A leucine on one of the target's strands sits at the heart of this site, where the starting nanobody meets both its side chain and its backbone. The target is a ferrous iron transporter FeoA-like domain-containing protein from Bacteroidota, possibly just one domain of it. The structures and effects described here come from computer modelling and are plausible but have not been measured.

Target sequence: MEATADLLLQGEKAKITGLEDGQFSQKLAEMGCVPGTEIIRLYQSSRGSCIAYRIDTYLLGLRKEEARMIKVMPFVPDPLPENTV

Starting nanobody: QVQLVESVGGLVQPGDSLRLSCAASGPTDSIGLVAWFRQVPGKEREFVSHILRDGSTAYADSVEGRFTISRDSAKRTVYLQMNTLAPEDTAAYYCAAWERLSPGDYWLFKLLSWGQGTLVTVSS

Computed backbone of the complex, before any changes:
Amino acid sequence: MEATADLLLQGEKAKITGLEDGQFSQKLAEMGCVPGTEIIRLYQSSRGSCIAYRIDTYLLGLRKEEARMIKVMPFVPDPLPENTV
Amino acid sequence: QVQLVESVGGLVQPGDSLRLSCAASGPTDSIGLVAWFRQVPGKEREFVSHILRDGSTAYADSVEGRFTISRDSAKRTVYLQMNTLAPEDTAAYYCAAWERLSPGDYWLFKLLSWGQGTLVTVSS
């Protein structure tokens, strides 16, 4: 299910699928927020206005409103084994 | 090139405290942010905490309230005070330095270097 980066949990990895149109989207693309790139939420803090993400060798700090502009597809966890020994 | 050296870690008991340090050398004026990450074997490095040049800090939810990051600018050293340690805190701890590439209310940082890592073991 497609989501936005502000909904990622701490440590959760996702693939960027697109950006919302707008003046900020060009800046996000320059920061490496482009479709096909992996993005990882570094922490899930309730106290700061800035949410930190890692994209390759970059750290990107966004407000929640800006993070909502990044469309993502979260990675699906492996299914549990049906025949546990 | 910026070089980072972590202090020696250790083996401690649950509930103990330990302070790690990360000493920077080289062209340290370029450092805009220092972060601590940790890694359990077989997993990706997990964010622990960071401190920006302006002194602002952030913590992963799993360590908030127990860990404190601080900086001594005169010594070019960042500290991670780890209190109330538990077995789940067992990991190799790495500091990393990052250069700020953008001004303003949001921030973009580029990795400068990682430290060599130091093992912290909390017995179970």

Numbering is sequential along each chain, with no antibody scheme applied. The leucine is the target's L59. The binder's CDR3 forms backbone hydrogen bonds with target T57, L59 and G61, while its framework covers target L42 and Y43. Each candidate is made from the baseline, the best design so far, and compared with it.

With W98->Y in CDR3, the binder is predicted to hold the target more firmly. The tryptophan lies against target T57, Y58 and L59, whereas the tyrosine keeps only L59. Framework F37 also shifts from target L42 to R54. The smaller ring may fit more comfortably despite touching less. This candidate becomes the baseline.

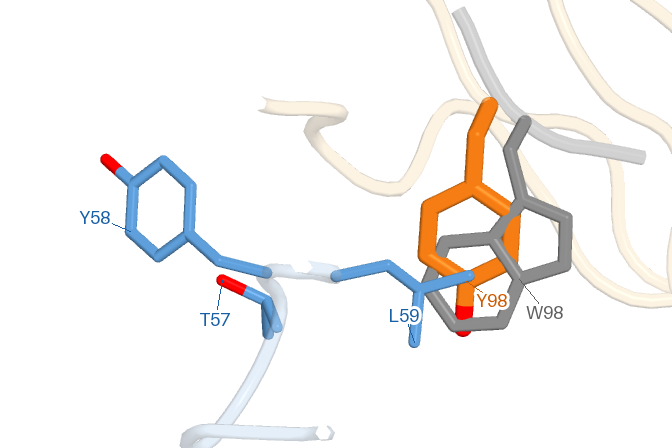
W98->Y beside target T57, Y58 and L59, with the old side chain gray, the new one orange and target residues blue. Throughout, dashed lines are the polar contacts of just the one model drawn; the text counts only contacts that most of the models share.

Here's what H50->V in CDR2 does to this binder: it raises predicted affinity. The histidine hydrogen-bonds to target Y43 and rests against it, and the valine keeps just the nonpolar contact. Binder D61 gains a backbone hydrogen bond to target Q10. A compact, nonpolar group seems to suit this spot more than a polar ring does, and V50 is carried forward.

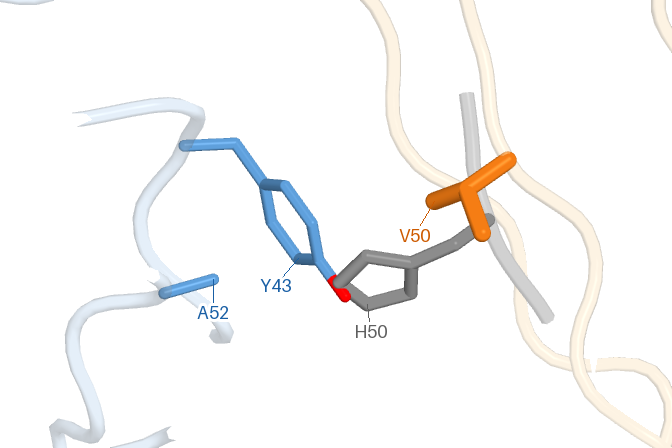
H50->V with target Y43 and A52.

Predicted binding after L101->F and F109->V, both in CDR3, is about on par with the baseline. Position 101 loses its contact with target Y58. Position 109 keeps its backbone hydrogen bond to target L59 and now also nestles against that residue. The effects could be small or could cancel, and neither change is kept.

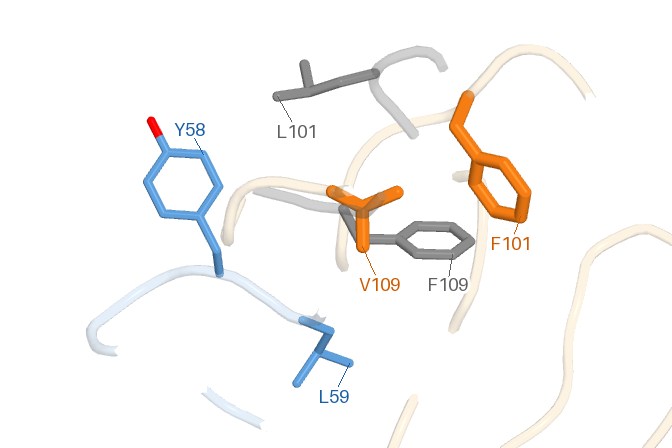
L101->F and F109->V with target Y58 and L59.

With L33->W in CDR1, the modelled binder holds the target far less firmly. The leucine touches only target L59, while the tryptophan also reaches L42 and Y43 and hydrogen-bonds to Y43. However, binder F37 loses target R54, and binder E44 loses its close fit against target K13. The bulky ring may push the framework out of place, so L33 stays.

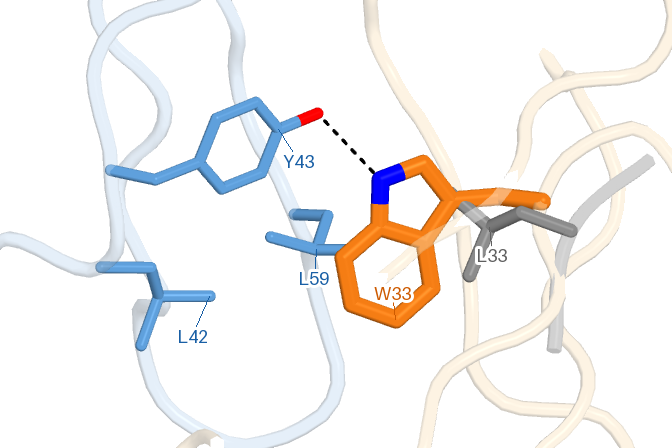
L33->W with target L42, Y43 and L59.

Changing S102->D in CDR3 keeps predicted affinity essentially unchanged. The serine has no lasting contact, and the aspartate forms a salt bridge with target K27. Exposed charge pairs often gain little over contact with water, which may be the case here. The baseline stands.

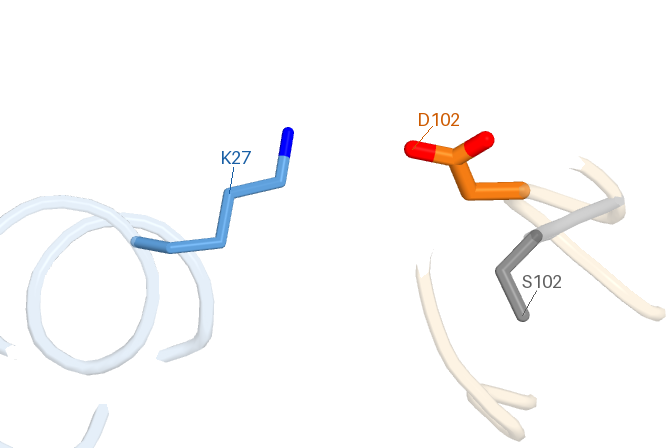
S102->D with target K27.

Binding after L52->E in CDR2 is expected to roughly match the baseline. The leucine only grazes target Y43, and the glutamate grazes Y43 and R47 without forming a salt bridge. The position is probably too peripheral to matter much, and the change is dropped.

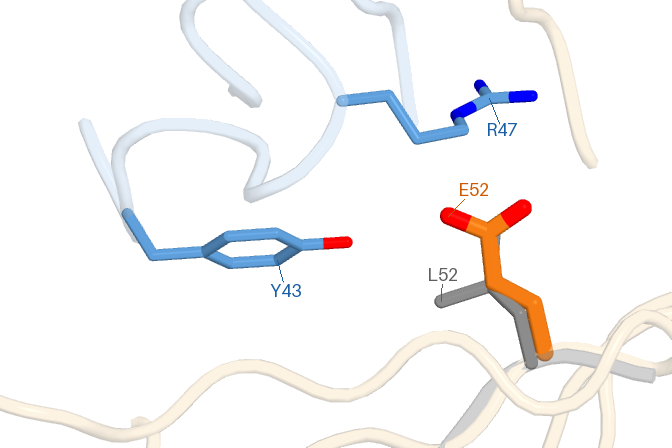
L52->E with target Y43 and R47.

With L108->Y in CDR3, the binder is predicted to grip the target more firmly. The tyrosine keeps the leucine's contacts with target M31 and Y58, extends to L60, and hydrogen-bonds to the backbone of M31. Neighbouring binder W107 also settles against target A52, L59 and L60. A ring with a polar tip likely both fills this hydrophobic patch and anchors at its edge. Y108 joins the baseline.

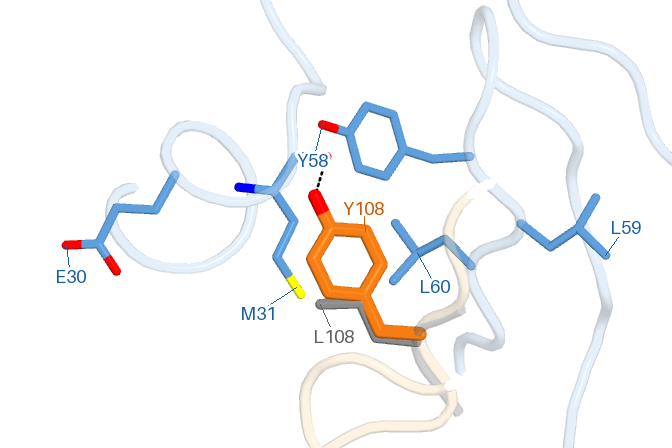
L108->Y with target E30, M31, Y58, L59 and L60.

Here's what Y106->L in CDR3 does: it leaves computed affinity about the same. The tyrosine leans on target K27 and M31, while the leucine merely brushes K27. Those contacts appear to contribute little in this baseline, which retains Y106.

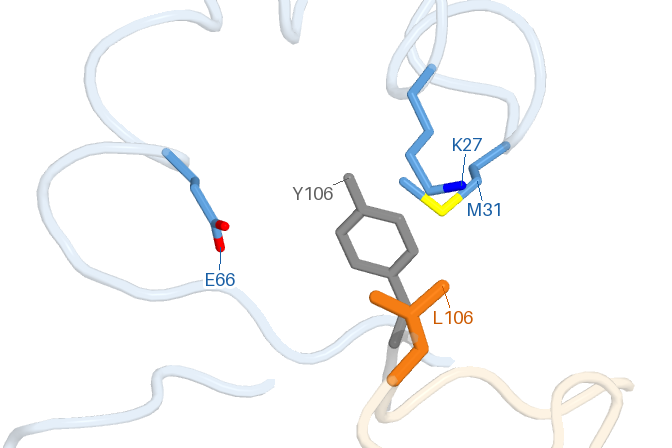
Y106->L with target K27, M31 and E66.

Predicted binding after Y98->D in CDR3 is far worse than that of the baseline. The tyrosine covers target L59, but the aspartate variant cannot be placed reliably on the target, so its contacts are unknown. Trading a ring for a short, charged group beside a leucine is plausibly costly. Y98 stays.

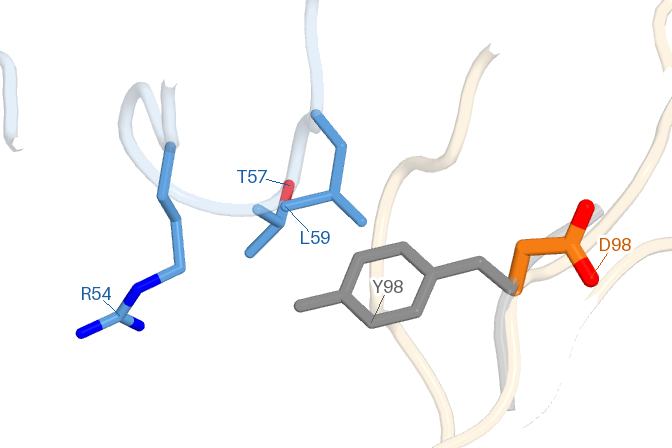
Y98->D laid onto the earlier design's pose, with target R54, T57 and L59.

With L33->A in CDR1, the binder is expected to hold the target less firmly. The alanine loses the leucine's contact with target L59 and finds no other. Since tryptophan also fares poorly, this position seems to need a medium-sized hydrophobic side chain, and the leucine remains.

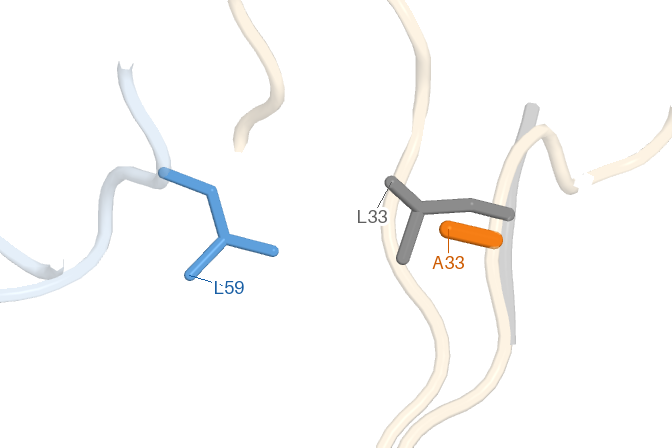
L33->A with target L59.

Changing Y108->S in CDR3 lowers predicted affinity. The tyrosine's hydrogen bond to the backbone of target M31 disappears, and its close fit against target M31, Y58 and L60 gives way to glancing contact with M31, L59 and L60. A hydroxyl apparently needs the ring's reach and surface to be useful here. Y108 is retained.

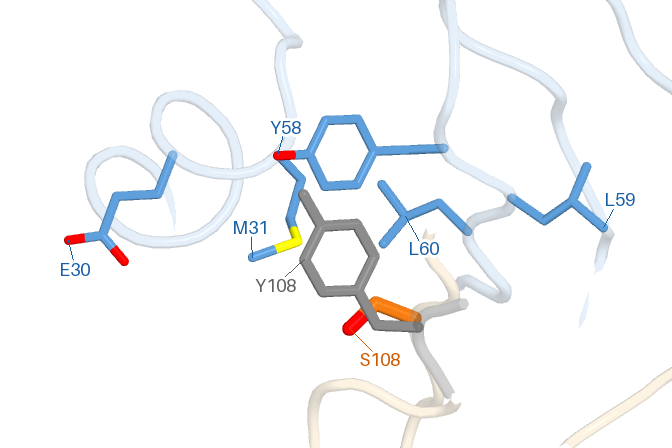
Y108->S with target E30, M31, Y58, L59 and L60.

Modelled binding after A58->E in CDR2 and P103->A in CDR3 is better than that of the baseline. Binder A58 touches only target Y43. The glutamate also reaches the target's loop at S45 and S46, hydrogen-bonding to both the backbone and the side chain of S46. Position 103 goes from no steady contact to skimming target K27 and M31, and binder Y106 gains target L62. The hydrogen bonds are an appealing explanation, but removing the proline could also relax CDR3, and neither change is tested alone. Both enter the baseline.

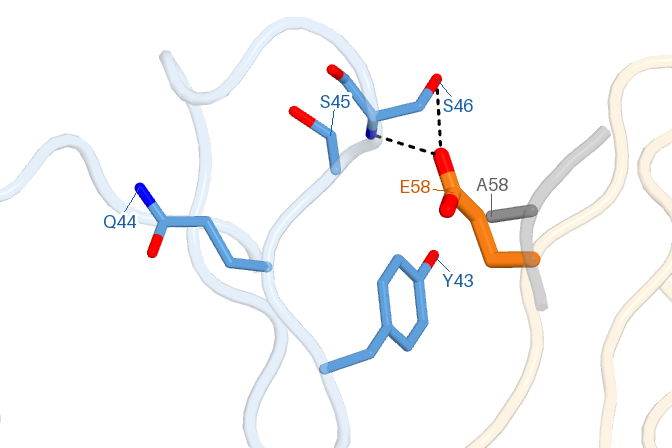
A58->E with target Y43, Q44, S45 and S46.

With F109->L in CDR3, the predicted hold on the target is much weaker. The backbone hydrogen bond to target L59 persists and the leucine adds contact with that residue, while binder D61 loosens against target Q10. These contacts do not explain so large a drop, especially as valine is tolerated alongside L101->F in an earlier baseline. F109 stays.

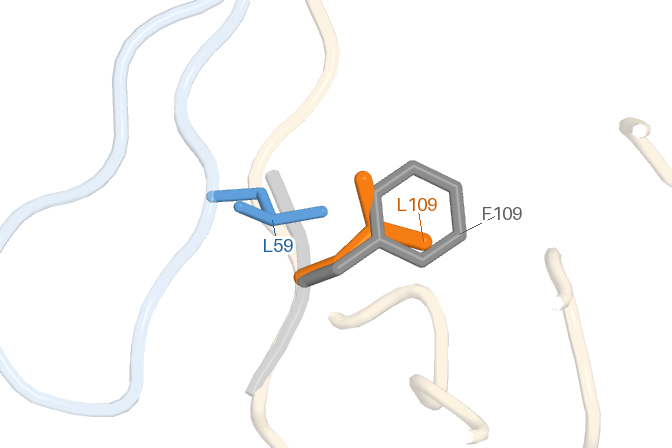
F109->L with target L59.

Here's what V50->H in CDR2 and A103->L in CDR3 do together: they lower predicted affinity. The histidine restores the hydrogen bond to target Y43. The leucine presses against target K27 and M31, which the alanine only skims, and binder Y106 loses target L62. The result agrees with the earlier preference for V50, but the leucine's share is unknown. Neither change is kept.

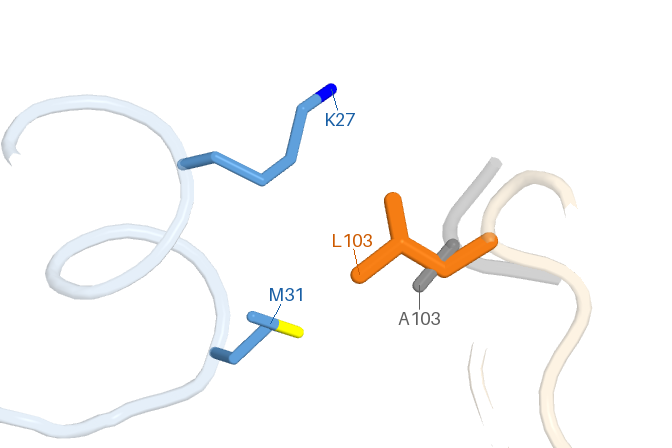
A103->L with target K27 and M31.

Binding after Y106->F in CDR3 is predicted to be about level with the baseline. The phenylalanine keeps the tyrosine's contacts with target K27, M31, L62 and E66 and adds F24. The hydroxyl seems dispensable, in keeping with the earlier tolerance of leucine. The baseline is unchanged.

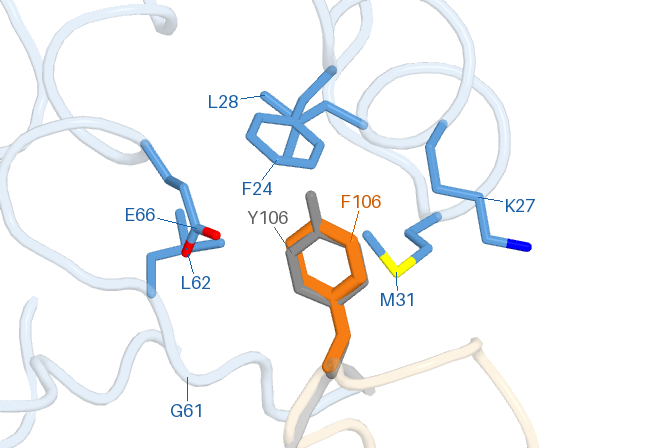
Y106->F with target F24, K27, M31, L62 and E66.

With V50->Y in CDR2, the binder is expected to hold the target far less firmly. The valine sits against target Y43, whereas the tyrosine variant yields no dependable bound structure. As histidine also trails valine, the space is probably too tight for a ring. V50 remains.

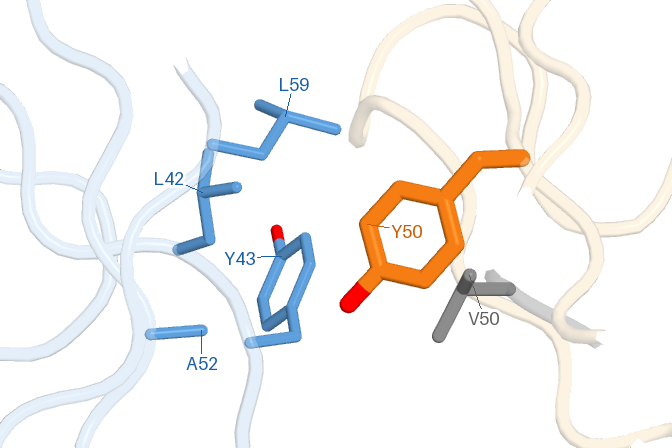
V50->Y with target L42, Y43, A52 and L59.

Changing L111->F in CDR3 sharply lowers predicted affinity. Both side chains touch target T57, and the backbone hydrogen bond to it survives. Farther away, binder F37 loses target R54 and binder E58 fits less closely against target S46. The larger ring may shift the whole binder, although the local contacts show no clear cause. L111 stays.

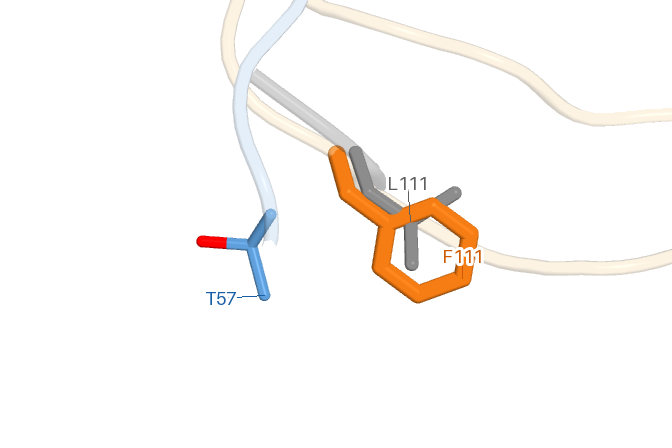
L111->F with target T57.

The best design overall carries H50->V, A58->E, W98->Y, P103->A and L108->Y. Its predicted binding is far better than that of the starting nanobody, and its interface is modelled with confidence.

Final nanobody: QVQLVESVGGLVQPGDSLRLSCAASGPTDSIGLVAWFRQVPGKEREFVSVILRDGSTEYADSVEGRFTISRDSAKRTVYLQMNTLAPEDTAAYYCAAYERLSAGDYWYFKLLSWGQGTLVTVSS

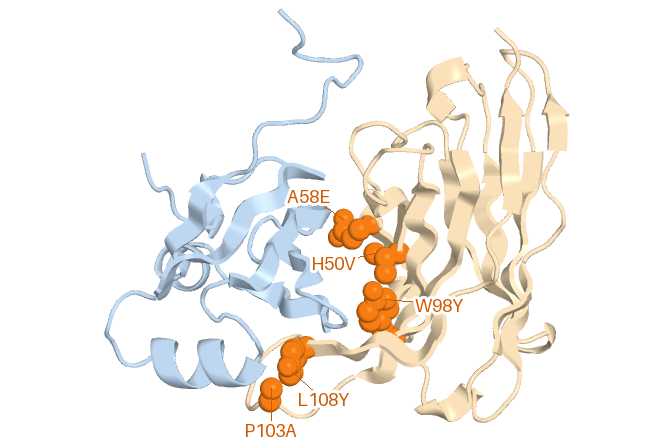
The final complex, with the target pale blue, the binder pale orange and side chains that differ from the start as orange spheres.

The predictions favor a binder whose CDR3 runs along the target's strand, with W107, F109 and L111 making backbone hydrogen bonds to target G61, L59 and T57. Around target L59, they favor a medium-sized hydrophobic residue at binder position 33 and tyrosine at 98. Target Y43 is best met by a compact nonpolar residue at 50, and the patch of target M31, Y58 and L60 by tyrosine at 108. Glutamate at 58, reaching target S46, is favored together with alanine at 103. The changes tried at binder positions 52, 102 and 106 make little predicted difference.

The models argue against tryptophan at binder position 33, rings at 50, aspartate at 98, leucine at 109, phenylalanine at 111, and very small side chains at 33 or 108. On this target, a side chain's fit appears to matter more than how much it touches.